# Mutating a minibinder against a Nocardia winged helix-turn-helix regulator

The target is a winged helix-turn-helix transcriptional regulator from Nocardia: MSEVDDKDPDDLVFKALGSATRRAMLDALKEAPRTTGGLCEFFPGLDRTTVLQHLRVLERAGLVTGRKVGRERHLSLAPMPIKRIYDRWIGEYARAAVELLDDLEAE

The starting binder, a helical protein of 82 residues: SMTIGEIFIIIYRSLDPEGKKKFMDFLMVYLVMRDIFGIPELSKKDIEVIEELLDEMEEDEDLDKEQVKDMKEILEKIKKQQ

A model of the two together, with the target as the first chain:
């Protein structure tokens, strides 16, 4: 039994990015913020319920934020969770690899 | 000097199977960050080395081949942007 809802927030991002559909949704929001209805129009092969389910996953990961303006909900990209993962992991990996190479080059 | 792609290959090869699965998740995030948000920039050499890495990961029986296929598609999108 998998329990991801009380785990590392990075796992939410990994899950969110594992779907080609969710990545396409992020791509659509890359150009400009969109209303929920506007986003659904980008995916005519998906019903609204399916789009909303994907959107909920993206919002839980912090990759999409919504702001209510009147009766519409405007969705925007939020890159901070990805930047957090990048900053945390790339520095650790790069340092470890450089140390391995330095040891080899020393002799 | 060592490129980021060469760093990734060295790290991948040093990890046990569980570590390789976690590294694959990170690499997916790294590629998505480049594809969707445009940072960090990847040189042609980095792209070539990451292609080699993804080919190696695809042959690893312990890794999810569908995720590797997705990552290859993301890398192809990155190449078309350059």
């Amino acid at each position: 039994m998998s329990e991801v809802d009380d785990k590392d927030p990075d796992d939410l991002v990994f899950k969110a990015l594992g779907s080609a559909t969710r990545r396409a949704m992020l791509d659509a929001l890359k150009e400009a913020p969109r209303t929920t209805g506007g986003l659904c129009e980008f995916f005519p092969g998906l019903d609204r319920t399916t789009v909303l389910q994907h959107l909920r996953v993206l919002e839980r990961a912090g990759l999409v934020t919504g702001r209510k303006v009147g009766r519409e909900r405007h969705l925007s990209l939020a890159p901070m969770p990805i930047k957090r993962i990048y900053d945390r992991w790339i520095g650790e990996y790069a340092r470890a690899a450089v140390e391995l190479l330095d040891d080899l080059e020393a002799e | 000097s060592m490129t980021i792609g060469e760093i990734f290959i060295i790290i991948y090869r040093s990890l046990d199977p569980e570590g390789k699965k976690k590294f694959m998740d990170f690499l997916m995030v790294y590629l998505v960050m480049r594809d969707i948000f445009g940072i960090p920039e990847l040189s042609k050499k980095d792209i070539e080395v990451i292609e080699e890495l993804l080919d190696e990961m695809e042959e690893d029986e312990d890794l999810d081949k569908e995720q590797v296929k997705d990552m290859k598609e993301i890398l192809e999108k990155i190449k078309k942007q350059q």

The site is mostly helical. Binder helix 1 lies against target Ile90, Tyr93, Ala97 and Leu101. Helix 2 covers a largely hydrophobic surface including target Phe14, Leu17, Ile82, Tyr86 and Trp89, while helix 4 forms salt bridges with target Arg23 and Asp27.

All structures and binding effects here are a model's plausible estimates, and none has been measured. Mutations are in the binder, and each mutant is compared with the parent sequence, the best design up to that point.

## 1. R34K

What happens when Arg34 in helix 2 becomes lysine?

Result: R34K is predicted to be neutral, and the parent sequence stays. Neither side chain keeps a steady contact with the target, which probably explains the tolerance. A new contact between binder Ile10 and target Leu100 brings no evident benefit.

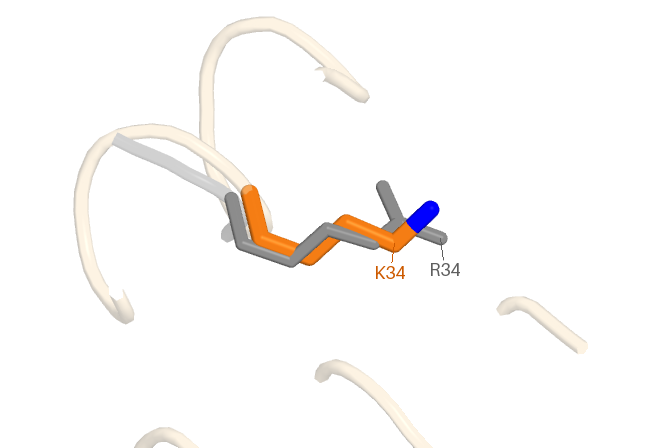
R34K, with the old side chain gray and the new one orange; target residues, blue in these close-ups, are too distant to be drawn here. Each close-up shows one of several predicted models, with close polar atoms joined by dashes; only those that persist from model to model count as bonds in the text.

## 2. D70M

How does methionine compare with Asp70 in helix 4?

Result: D70M is predicted to impair binding and is dropped. Asp70 forms a salt bridge with target Arg23, which uncharged methionine cannot do. That may be the cause, although the mutant cannot be placed reliably on the target.

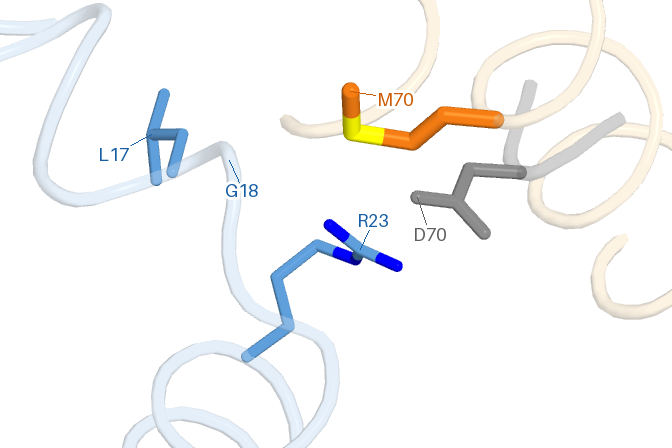
D70M with target Leu17, Gly18 and Arg23.

## 3. P40L/K77Y

What follows from leucine at loop position 40 and tyrosine at position 77 in helix 4?

Result: P40L/K77Y comes out behind in the prediction and is not kept. In the parent sequence, Pro40 rests against target Tyr86 and Lys77 pairs with target Asp27. The mutant's position is uncertain, and either a more flexible loop or the missing charge could be responsible.

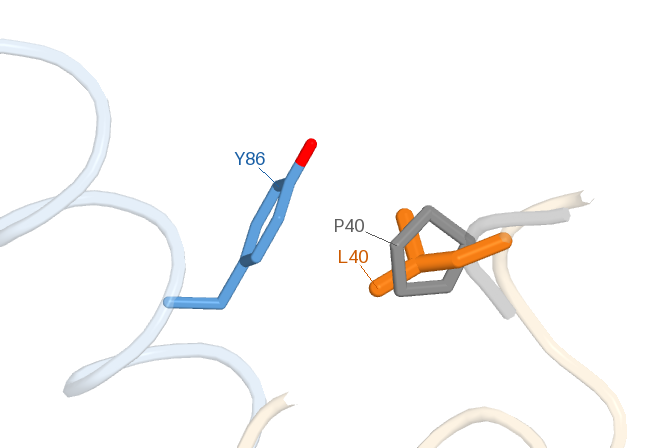
P40L with target Tyr86.

## 4. D70E/K77R

What if both charged contacts of helix 4 keep their sign but change side chain?

Result: D70E/K77R is a predicted loss and is set aside. The original residues bridge to target Arg23 and Asp27, but the longer replacements yield no trustworthy complex. Reach may matter as well as charge, for one or both.

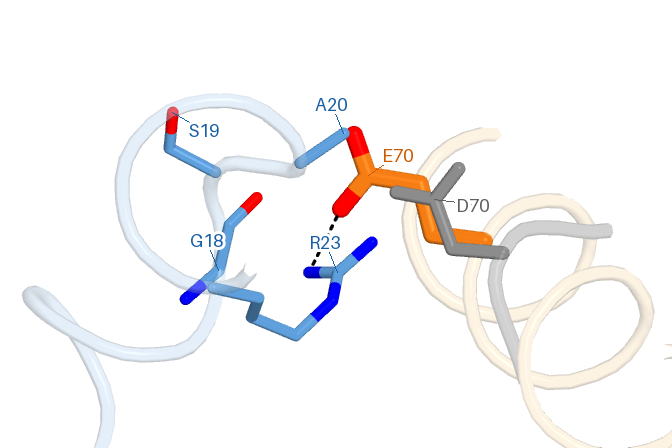
D70E with target Gly18, Ser19, Ala20 and Arg23.

## 5. I11R/Y30F

How does the binder fare with arginine at position 11 in helix 1 and phenylalanine at position 30 in helix 2?

Result: I11R/Y30F is predicted to improve binding greatly and becomes the parent sequence. Arg11 retains isoleucine's contact with target Tyr93 and trades Ala97 for Ala96. Phe30 stays against target Tyr86 but leaves Ile90. Binder Ile7 also shifts toward target Tyr93, and binder Phe26 toward Tyr86.

Arginine can lay its long chain along an aromatic ring while its charge stays in water, and removing tyrosine's hydroxyl may suit a hydrophobic surface. Neither mutation is tested alone, so the credit belongs to the pair.

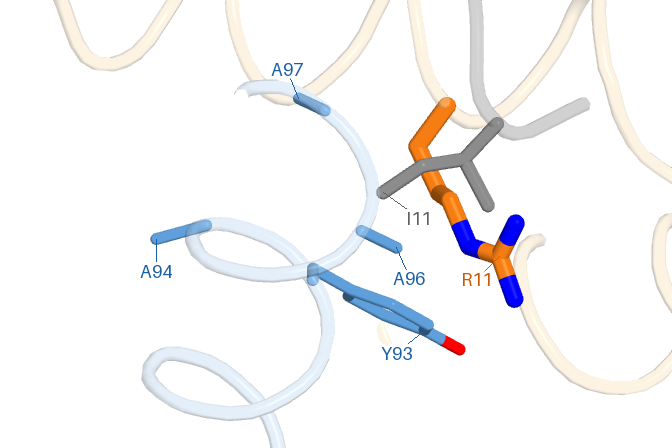
I11R with target Tyr93, Ala94, Ala96 and Ala97.

## 6. F26H/I74V

What do histidine at position 26 in helix 2 and valine at position 74 in helix 4 do together?

Result: F26H/I74V comes out ahead in the prediction, and both mutations are carried forward. Phe26 touches target Tyr86, Trp89 and Tyr93, whereas His26 sits against Phe14 and Trp89. Val74 settles against target Arg23, which Ile74 only grazes in the parent sequence.

Binder Phe8 and Phe23 gain contact with target Trp89, while binder Met2 and Ile7 lose contacts farther along the same target helix. The smaller side chains may let the binder seat differently, though their separate effects are unknown.

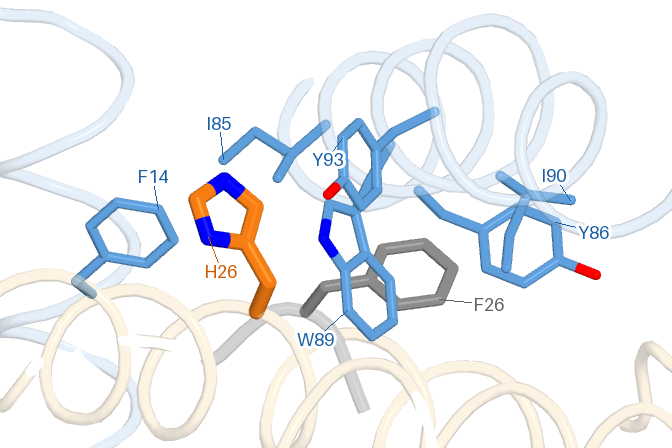
F26H with target Phe14, Ile85, Tyr86, Trp89, Ile90 and Tyr93.

## 7. I4L/M33E

What is the effect of leucine at position 4 in helix 1 with glutamate at position 33 in helix 2?

Result: I4L/M33E is predicted to destabilize the complex severely and is discarded. Either residue at position 4 only brushes target Ile90. Glu33 keeps methionine's neighbours, target Ile82 and Tyr86, so the likelier cost is a charge against a hydrophobic patch. Binder Phe23, Val29 and Phe30 also lose contacts, despite a new hydrogen bond from binder His26 to target Tyr93.

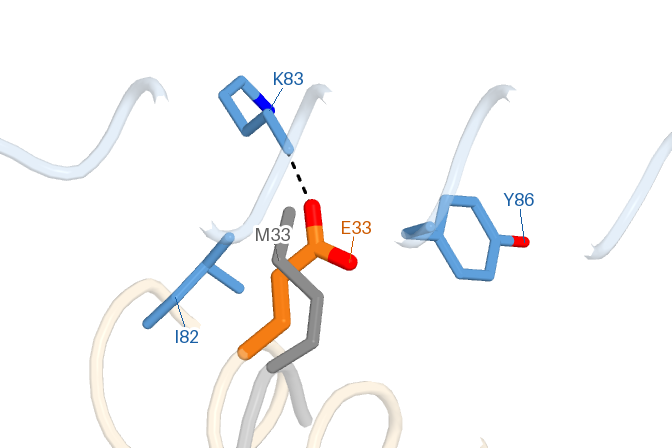
M33E with target Ile82, Lys83 and Tyr86.

## 8. R11L/L27P

How does leucine at position 11 in helix 1 combine with proline at position 27 in helix 2?

Result: R11L/L27P is a large predicted loss, so the parent sequence stands. There, Arg11 lies against target Tyr93 and Leu27 lightly touches Trp89. The mutant has no dependable binding geometry. Proline interrupts helical hydrogen bonding and is a natural suspect, but replacing the arginine may contribute.

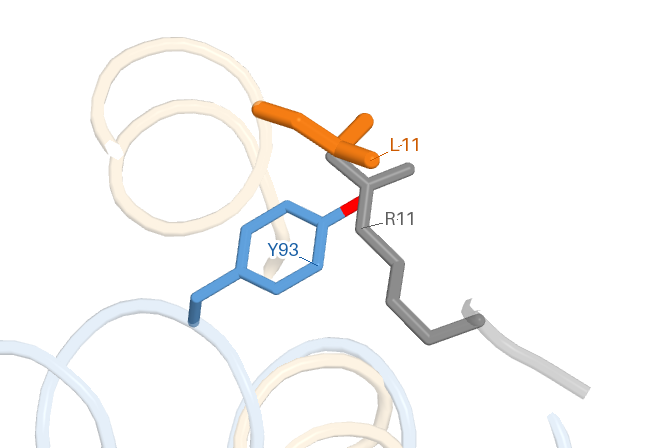
R11L laid onto the parent sequence's pose, with target Tyr93.

## 9. F8A/V29R

What happens with alanine at position 8 in helix 1 and arginine at position 29 in helix 2?

Result: F8A/V29R is predicted to be strongly deleterious and is rejected. Phe8 covers target Trp89 and Ile90, and Val29 nestles among target Phe14, Ile85 and Tyr86. The mutant's placement is unclear, but losing a ring and crowding a charge into a hydrophobic pocket could each do harm.

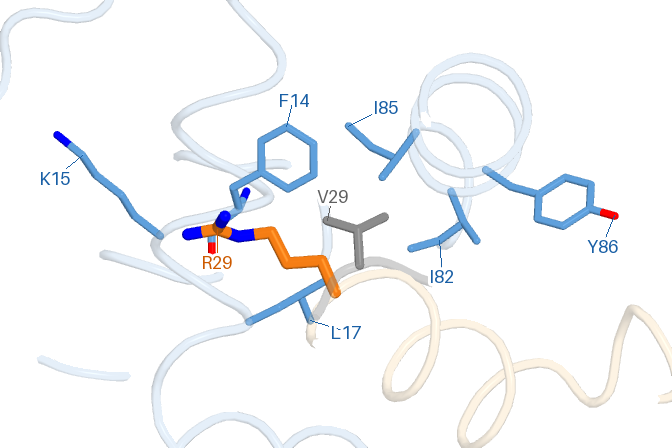
V29R with target Phe14, Lys15, Leu17, Ile82, Ile85 and Tyr86.

## 10. L27R/D35E

How does helix 2 respond to arginine at position 27 and glutamate at position 35?

Result: L27R/D35E falls far behind in the prediction and goes no further. Leu27 and Asp35 make only glancing contact with target Trp89 and Lys30, respectively, yet the mutant cannot be positioned with confidence. These light contacts do not explain so large an effect.

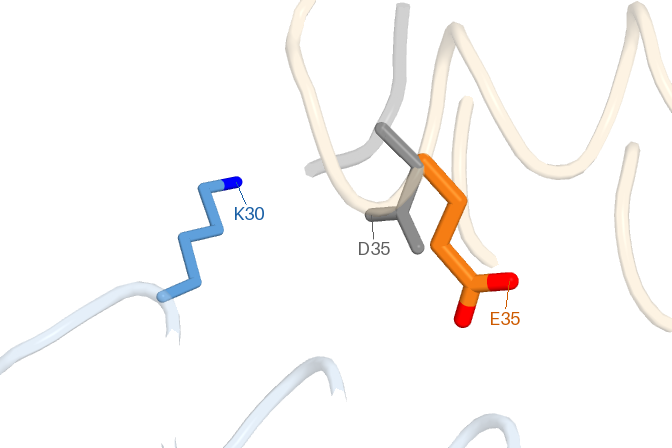
D35E with target Lys30.

## 11. I7K

What does lysine do in place of Ile7 in helix 1?

Result: I7K is predicted to be beneficial and joins the parent sequence. Ile7 just reaches target Ala97, whereas Lys7 lies against Tyr93. No salt bridge appears, so the benefit plausibly comes from a chain without isoleucine's branch near the backbone fitting better along the ring.

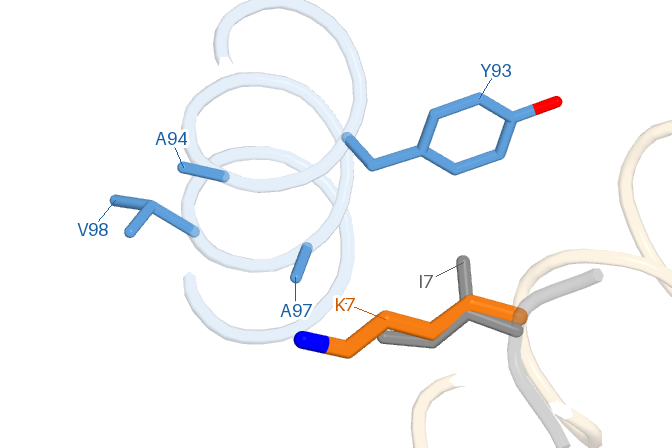
I7K with target Tyr93, Ala94, Ala97 and Val98.

## 12. L27I/P40E

What comes of isoleucine at position 27 in helix 2 and glutamate at loop position 40?

Result: L27I/P40E is predicted to impair binding and is not adopted. Leu27 now rests against target Trp89, and isoleucine does likewise, but Glu40 gives up proline's contact with target Tyr86. The backbone hydrogen bond to target Lys30 moves from binder Ile36 to Asp35, and binder Arg34 gains a hydrogen bond to Tyr86. Losing proline may be the cost, although isoleucine's weaker preference for helices could also matter.

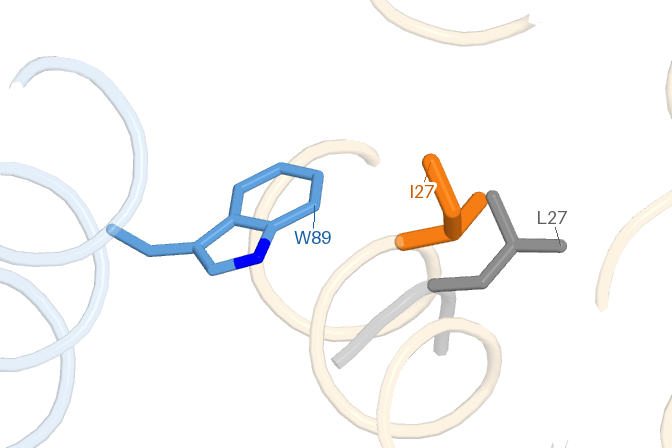
L27I with target Trp89.

## 13. K7L/E73S

What about leucine at position 7 in helix 1 with serine at position 73 in helix 4?

Result: K7L/E73S comes out about level in the prediction, leaving the parent sequence unchanged. Leu7 meets target Tyr93 as lysine does, and Ser73 skims target Arg23, where Glu73 has no lasting target contact. Unless the mutations offset each other, contact with the ring seems to matter more than charge at position 7.

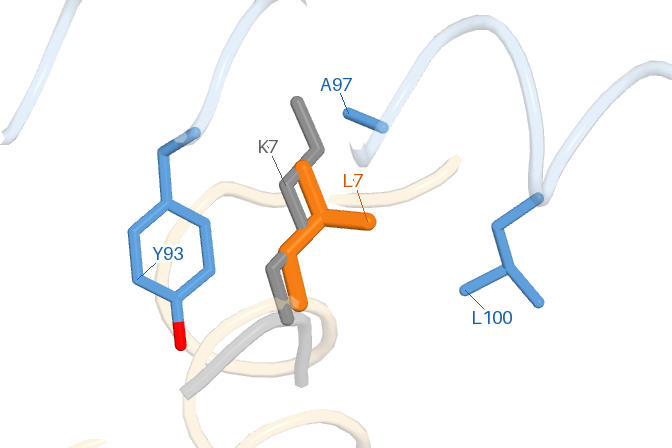
K7L with target Tyr93, Ala97 and Leu100.

## 14. D70E

What does glutamate at position 70 in helix 4 do on its own?

Result: D70E is predicted to destabilize the complex sharply, so aspartate stays. The salt bridge to target Arg23 disappears, and Glu70 makes only faint contact with Gly18 and Arg23. One extra methylene apparently puts the carboxylate out of position.

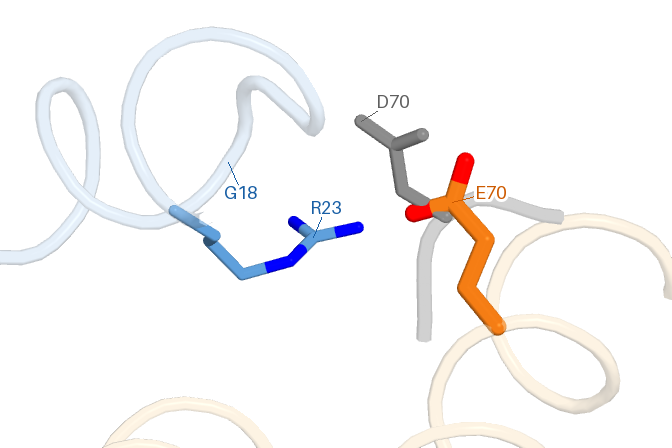
D70E with target Gly18 and Arg23.

## 15. I36R/P40V

How do arginine at position 36 in helix 2 and valine at loop position 40 fare?

Result: I36R/P40V is a large predicted loss and is abandoned. Ile36 leans on target Lys30 and hydrogen-bonds to it through the backbone, while Pro40 touches target Tyr86. No reliable arrangement emerges for the mutant. Repulsion between arginine and Lys30 is possible, as is a cost from replacing proline.

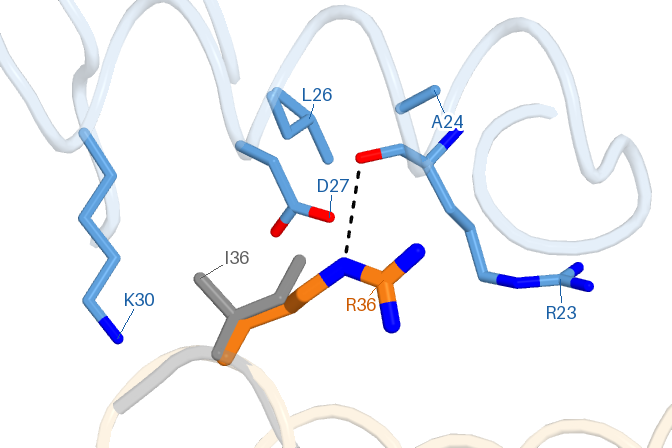
I36R with target Arg23, Ala24, Leu26, Asp27 and Lys30.

## 16. F37E/D70V

What results from glutamate at position 37 in helix 2 and valine at position 70 in helix 4?

Result: F37E/D70V is predicted to be highly deleterious and is not retained. Phe37 covers target Leu77 and Pro79, but Glu37 only grazes Pro79. Val70 touches target Arg23 without a salt bridge, and binder Ile36 and Val74 lose their contacts with target Lys30 and Arg23. Either mutation could account for the loss.

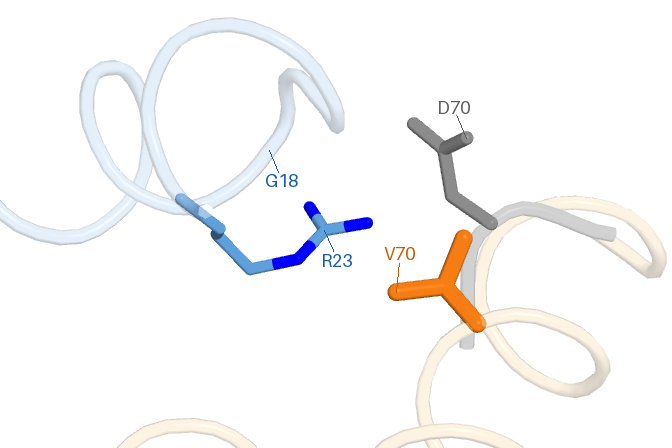
D70V with target Gly18 and Arg23.

## What the target wants from a binder

The best design is I7K/I11R/F26H/Y30F/I74V: SMTIGEKFIIRYRSLDPEGKKKFMDHLMVFLVMRDIFGIPELSKKDIEVIEELLDEMEEDEDLDKEQVKDMKEVLEKIKKQQ

It comes out far ahead of the starting binder in the prediction, with a confidently modelled interface.

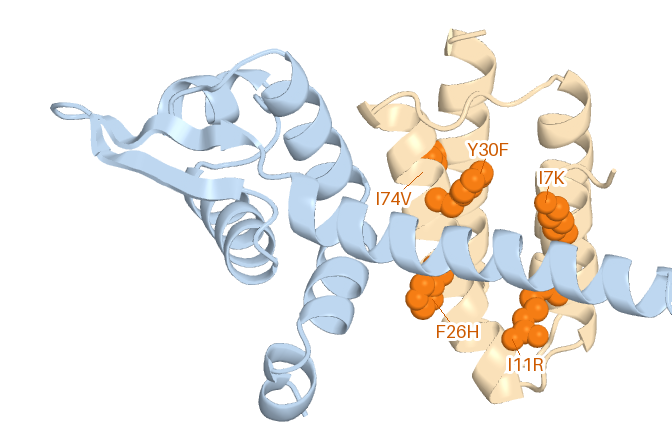
The final complex, with the target pale blue, the binder pale orange and side chains that differ from the start shown as orange spheres.

The predictions favor hydrophobic cover across the middle of the site. Binder Phe8, Phe23, Leu27, Val29, Phe30, Val32, Met33 and Phe37 provide it, around target Phe14, Leu17, Pro79, Ile82, Tyr86 and Trp89. The more polar His26 fits between target Phe14 and Trp89. Target Tyr93 appears to suit side chains that can lie along its ring: lysine or leucine at binder position 7, and arginine at 11.

In helix 4, the clearest predicted preference is for aspartate at position 70, paired with target Arg23, since even glutamate fails to substitute. The favored design also has Val74 against that arginine and Lys77 opposite target Asp27.

The predictions disfavor new charges at binder positions 29, 33, 36 and 37, proline within helix 2, and replacement of Leu27, Pro40 or Lys77. These cautions all come from double mutants, so the blame on any single mutation remains an inference.